Q: A loop phenylalanine, touched by two of the binder's helices, marks this site on an antitoxin Xre/MbcA/ParS-like toxin-binding domain-containing protein from Planctomycetia.

The target is: MPCVSTRKRFPMPTASAVSRLLKLNLEVADFSSFVPFIRSGFSRKCFDEFLSATTIASAIMQLSAFKNLAEDSKDLTPEASDCLLRIARVYAEALELFVNKTDVAQWMVTKSLTLGDQSPLELLDTTVGFELVYQELRRLQYGIAG

The starting minibinder is: VTEKQANLRRSARLMVERYERARDRIRRRGDAGSPRSRRAVADIQAEIDFYRSIVERIPASPAERREIAARRR

Predicted structure:
């Protein structure tokens, strides 16, 4: 994360990294830039482009937030858009942490004892789950996991 | 080896150690042969394999090599 300060407790993936994953043309300083997109709902094209940029598209499509999109080419609801943003934030952070996209994909879908036998991806359907996953990423990043 | 890589390597080693202990506890239980226990062990083993692979692909830092040497006699 591009925090240049010596305070490492709060680095976040850049909002620009998430904008690039979602193929949005945003100059972003922080995540507030995504609020209007969530309220309006991300376009189906935006969702499809994100899926194509990952190696976990099949797993994402199995989440309940997106289940009806396999049958119907609609834009996302605000609720599904919020879930998409949580996934994109975690995916971007994991890309900065792990060695390669294969590790990121595998970590995202593997059940974890420290996450109560759920995968990171499974937990991203809620804000609490996002917080748990994000805390785990931070522990891995700072060499204090385990 | 960057500081970020060294931190990840250390975390991965700690995860392997934690998960090996969890796996061994299940193997010592009276129901270790049960389908439930075998599934739990398989899930933990998949995590061990993931984090061990990371440890094997990131070189130990000079500080970590000194720590390892100090623990051996």
């Amino acid at each position: 994360m591009p925090c240049v300060s010596t305070r490492k407790r709060f680095p976040m993936p850049t909002a620009s990294a998430v904008s690039r994953l979602l193929k949005l043309n945003l100059e972003v300083a922080d995540f507030s830039s995504f609020v209007p997109f969530i309220r309006s709902g991300f376009s189906r094209k935006c969702f499809d482009e994100f899926l194509s940029a990952t190696t976990i598209a099949s797993a994402i499509m199995q989440l309940s937030a997106f289940k009806n999109l396999a049958e119907d080419s609609k834009d996302l609801t605000p609720e599904a858009s919020d879930c998409l943003l949580r996934i994109a934030r975690v995916y971007a952070e994991a890309l900065e942490l792990f060695v390669n996209k294969t590790d990121v994909a595998q970590w995202m879908v593997t059940k974890s004892l420290t996450l109560g036998d759920q995968s990171p991806l499974e937990l991203l359907d809620t804000t609490v789950g996002f917080e748990l996953v994000y805390q785990e990423l931070r522990r891995l990043q700072y060499g204090i996991a385990g | 080896v960057t500081e970020k890589q060294a931190n990840l390597r250390r975390s991965a080693r700690l995860m392997v150690e934690r998960y090996e202990r969890a796996r061994d506890r299940i193997r010592r239980r009276g129901d270790a042969g049960s389908p439930r226990s075998r599934r739990a062990v398989a899930d933990i083993q998949a995590e061990i394999d993931f984090y061990r692979s990371i440890v094997e692909r990131i070189p130990a830092s000079p500080a970590e090599r000194r720590e390892i040497a100090a623990r051996r006699r």

How are replacements judged?

A: Structures and outcomes alike are computed, with each effect drawn from a modelled interface and unconfirmed by experiment. Replacements are always in the 73-residue binder; residues numbered 96 and above, including that phenylalanine, Phe98, are the target's.

Q: Leu8, in the first helix, rests against Leu97 and Phe98. What does L8E do?

A: Predicted binding is far weaker than for the start, and no reliable pose emerges. A carboxylate is probably costly against these hydrophobic side chains.

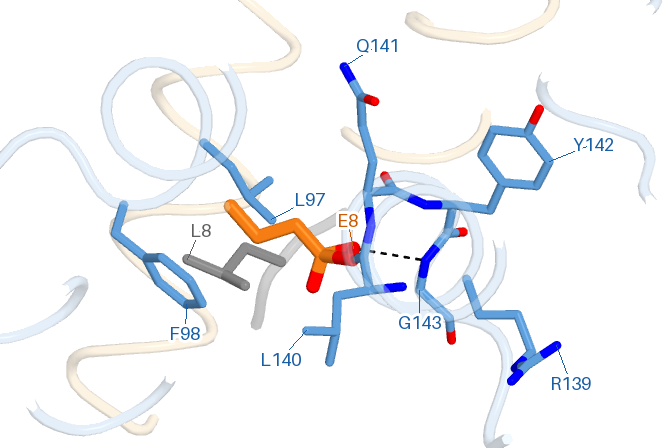
L8E near Leu97 and Phe98, with the old side chain gray, the new one orange and target residues blue. These views use one predicted model apiece and draw its polar contacts as dashes; only those that persist from model to model count as bonds in the text.

Q: Leu14 touches Ala145. On the second helix, Glu47 hydrogen-bonds to Ser112 and the Leu113 backbone, and Tyr51 meets Leu140. What about L14Q, E47I and Y51H together?

A: This variant is far inferior by the score, with no dependable placement. Isoleucine cannot make glutamate's hydrogen bonds, though any of the three could be responsible.

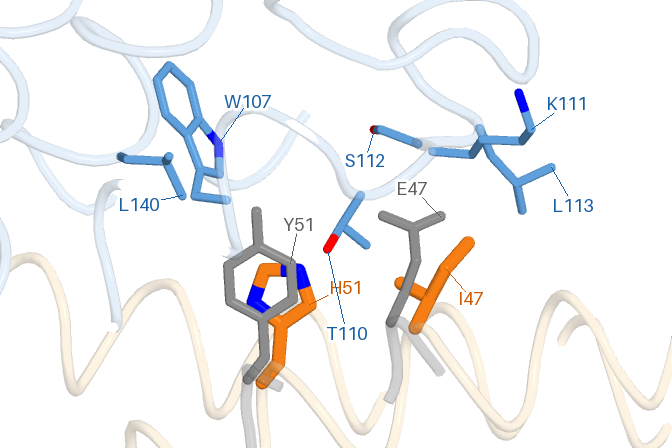
E47I and Y51H with Trp107, Ser112, Leu113 and Leu140.

Q: Arg10 bonds to the Gly143 backbone, Ser11 to backbone atoms between Arg139 and Ala145, and Glu47 to Ser112. How do R10Q, S11D and E47K fare?

A: They are expected to reduce affinity sharply, and the pose becomes uncertain. Aspartate may fit poorly where a hydroxyl nestles against backbone, but its effect is not isolated.

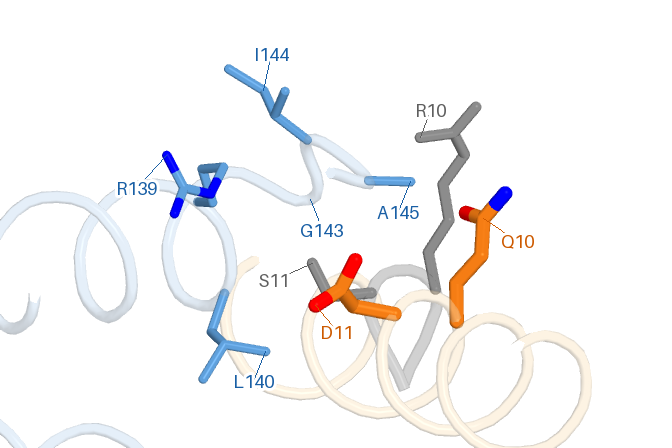
S11D and R10Q beside Arg139, Leu140 and Gly143.

Q: Met15, in the first helix, lies against Ala145. What happens with M15S?

A: Predicted binding is stronger, so this becomes the current lead. Ser15 hydrogen-bonds to Arg139, while Asn7 gains contact with Gln141 and Leu8 with Leu140, although Ser11 loses its bond to Ala145. A small polar side chain may let the helix settle closer.

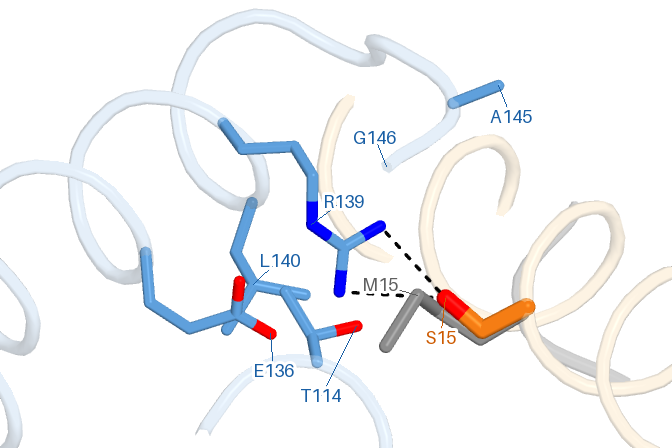
M15S with Arg139, Ala145 and Gly146.

Q: One turn along, Arg18 only grazes Thr114 and Gly146. And R18H?

A: By the score it is far inferior to the current lead. His18 makes no lasting contact, and Asn7 loses touch with Gln141. These small changes hardly explain so large a drop.

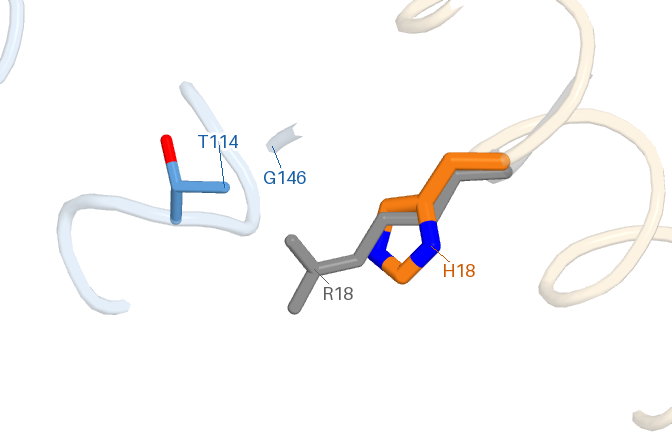
R18H near Thr114 and Gly146.

Q: Leu8 contacts Leu97, Phe98 and Leu140; Ala46 brushes Thr110; Phe50 sits against Phe98, Asp103, Gln106 and Trp107. What comes of L8W, A46W and F50W?

A: A large loss of affinity is expected, and the binder has no convincing pose. Three tryptophans may overcrowd the interface.

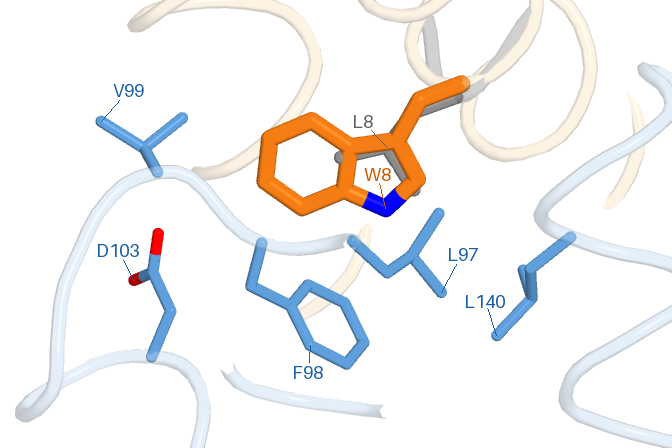
L8W, laid onto the earlier design's pose, with Leu97, Phe98 and Leu140.

Q: Asn7 bonds to the Gln141 backbone and also touches Tyr142 and Gly143. What does N7D bring?

A: Much weaker predicted binding, without a trustworthy pose. Aspartate keeps the shape but trades a hydrogen-bond donor for a negative charge, probably unwelcome beside a backbone carbonyl.

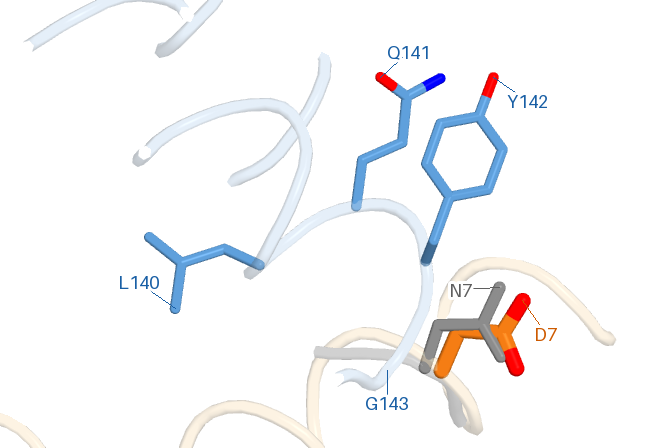
N7D, laid onto the earlier design's pose, with Gln141, Tyr142 and Gly143.

Q: Leu14 touches Ala145, Arg57 forms a salt bridge with Asp103, and Ile58, just past the second helix, meets Val99. What of L14V, R57Y and I58Y?

A: The variant is far inferior by the score and cannot be placed reliably. Tyrosine cannot keep the salt bridge, which is one possible cause among several.

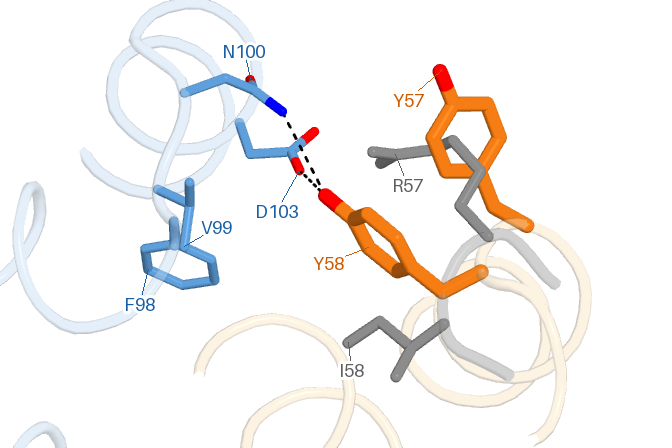
R57Y and I58Y near Val99 and Asp103.

Q: Tyr19 contacts Leu113 and bonds to Thr114, Asp43 skims Lys111, and Arg71, in the third helix, has no persistent partner. How do Y19N, D43N and R71A compare?

A: Together they are expected to enhance affinity, and all three join Ser15 in the current lead. Asn19 still touches Leu113, Asn43 rests against Lys111, and Ala71 makes no steady contact. The smaller or neutral side chains may fit this loop more comfortably, but none can be credited alone.

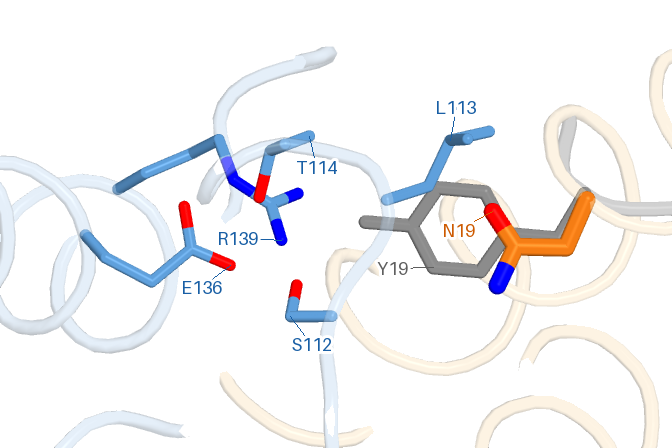
Y19N with Ser112, Leu113 and Thr114.

Q: With Asn19 against Leu113, what does N19W do?

A: Predicted binding is weaker. Trp19 keeps that contact and Arg18 gains a bond to the Gly146 backbone, but Tyr51 loses the bond it makes to Trp107 in the current lead. The bulky ring may shift the binder.

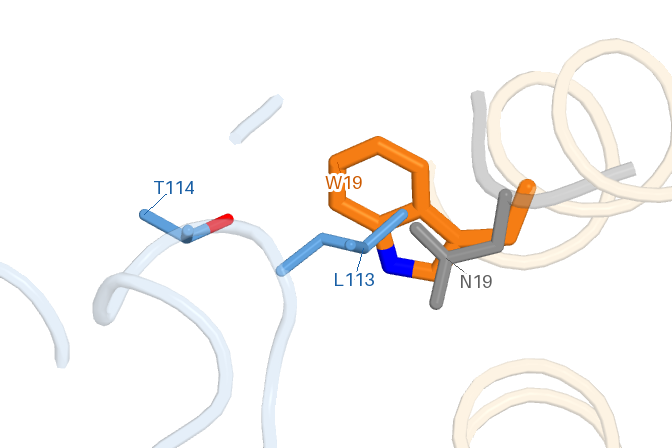
N19W beside Leu113 and Thr114.

Q: Lys4, early in the first helix, bonds to the Glu96 backbone. And K4L?

A: The score is essentially unchanged, so Lys4 stays. Leu4 touches Leu97, Gln141 and the target's Phe10, while Ser11 loses two backbone bonds. The gains and losses seem to cancel.

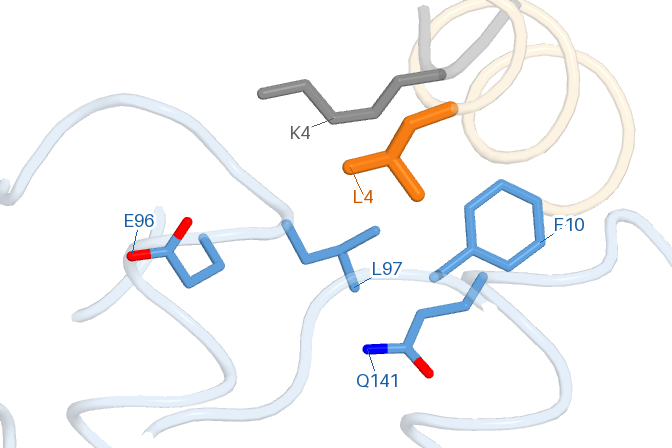
K4L with the target's Phe10, Glu96, Leu97 and Gln141.

Q: Ser15 bonds to Arg139, Glu47 to Ser112 and Leu113, and Arg57 pairs with Asp103. What follows from S15F, E47R and R57A?

A: Affinity is expected to fall steeply, and no clear pose remains. Three polar links are disturbed at once, so their shares are unknown.

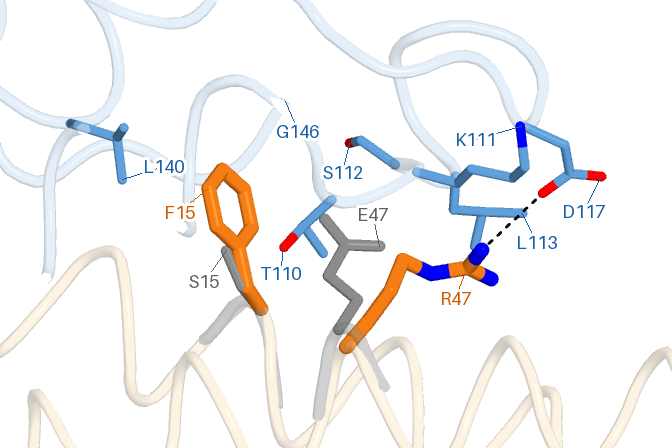
E47R and S15F with Ser112, Leu113, Leu140 and Gly146.

Q: Lys4 bonds to Glu96, Glu47 to Ser112 and Leu113, and Tyr51 to Trp107. What about K4I, E47D and Y51H?

A: This variant is inferior by the score. Ile4 merely brushes Leu97, and His51 only grazes Leu140. Asp47 touches Thr110 and Ser112 without hydrogen bonds, and Asn19 loses Leu113. Shorter side chains plausibly fail to reach their partners.

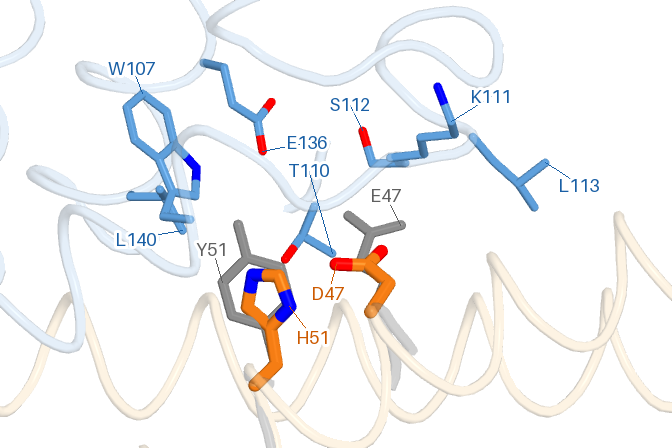
E47D and Y51H with Trp107, Thr110, Ser112 and Leu140.

Q: Leu8 lies on Leu97 and Phe98, Ala22 skims Leu113, and Glu47 bonds to Ser112 and Leu113. How do L8E, A22I and E47H do?

A: Predicted binding is far weaker, with the placement unresolved. L8E alone has a similar effect on the start, so it may be sufficient here.

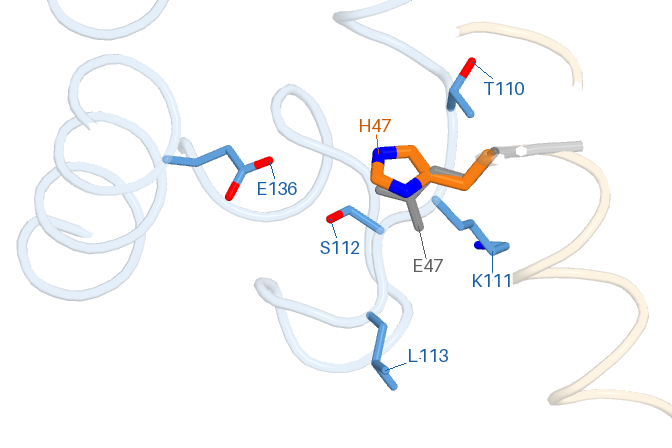
E47H with Thr110, Ser112, Leu113 and Glu136.

Q: Arg57 pairs with Asp103. What does R57K change?

A: Expected affinity stays about level, and the current lead keeps arginine. Lys57 preserves the salt bridge, and Ile54 gains contact with Asp103. Either positive side chain appears to serve.

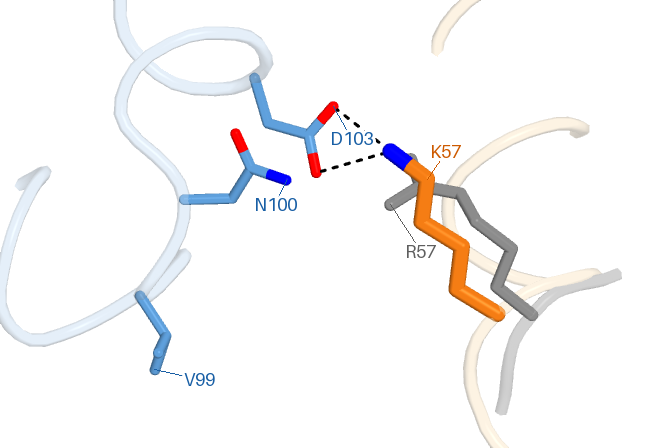
R57K near Val99, Asn100 and Asp103.

Q: Ser15 bonds to Arg139, Asn19 touches Leu113, and Asn43 touches Lys111. What happens with S15M, N19Y and N43D, which restore the starting residues?

A: The result is far inferior by the score. Met15 lies on Ala145 and Gly146, Tyr19 bonds to Thr114 again, and Asp43 scarcely reaches Lys111. The Ser15–Arg139 and Tyr51–Trp107 bonds are gone. Ala71 remains, so it seems unlikely to account for the improvement over the start by itself.

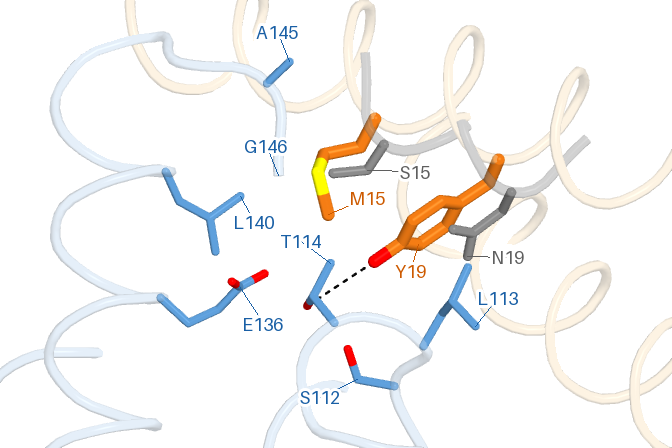
N19Y and S15M with Leu113, Thr114, Ala145 and Gly146.

Q: Glu47 bonds to Ser112 and Leu113, but sits near the like-charged Glu136. What does E47Q do?

A: It is expected to reduce affinity. Gln47 bonds to the Lys111 backbone instead, while Asn19 loses Leu113 and Tyr51 loses its bond to Trp107. Glutamate's hydrogen bonds apparently outweigh any repulsion.

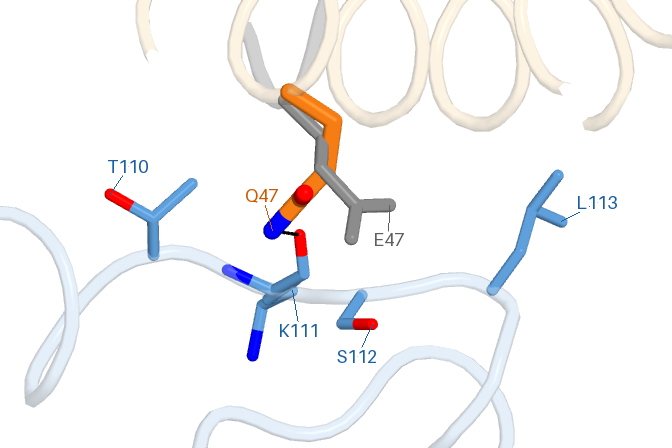
E47Q with Thr110, Lys111, Ser112 and Leu113.

Q: Which design is best overall?

A: The one carrying M15S, Y19N, D43N and R71A. It is far superior to the start by the score, and its interface is confidently predicted.

Its sequence is: VTEKQANLRRSARLSVERNERARDRIRRRGDAGSPRSRRAVANIQAEIDFYRSIVERIPASPAERREIAAARR

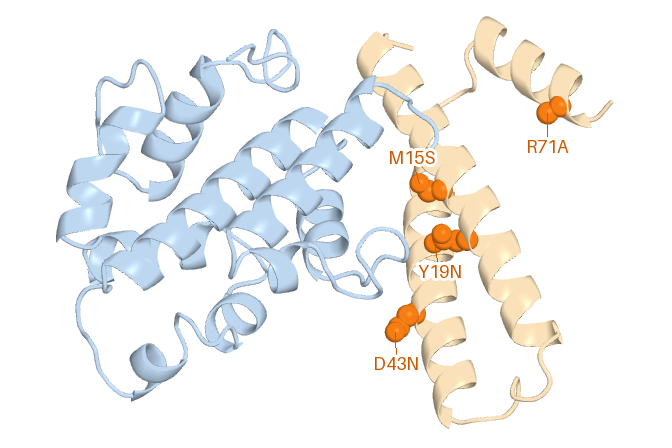
The final complex, with the target pale blue, the binder pale orange and side chains differing from the start as orange spheres.

Q: What does this target want from a binder?

A: The predictions favor hydrophobic cover for Phe98 from Leu8, Phe50 and Ile54, though only position 8 is tested alone. Along the target's C-terminal stretch, they favor a neutral amide at 7, a small hydroxyl at 15 for Arg139, and arginine over histidine at 18. Ser11 supplies backbone bonds there, and Tyr51 links Trp107 and Leu140, but both are changed only in combinations.

Glutamate at 47 suits Ser112 and Leu113, and either arginine or lysine at 57 suits Asp103. Asparagines at 19 and 43 are favored as part of a group, while position 4 accepts lysine or leucine. The predictions argue against negative charge at 7 or 8, a large aromatic ring at 19, and giving up the carboxylate at 47, even for glutamine.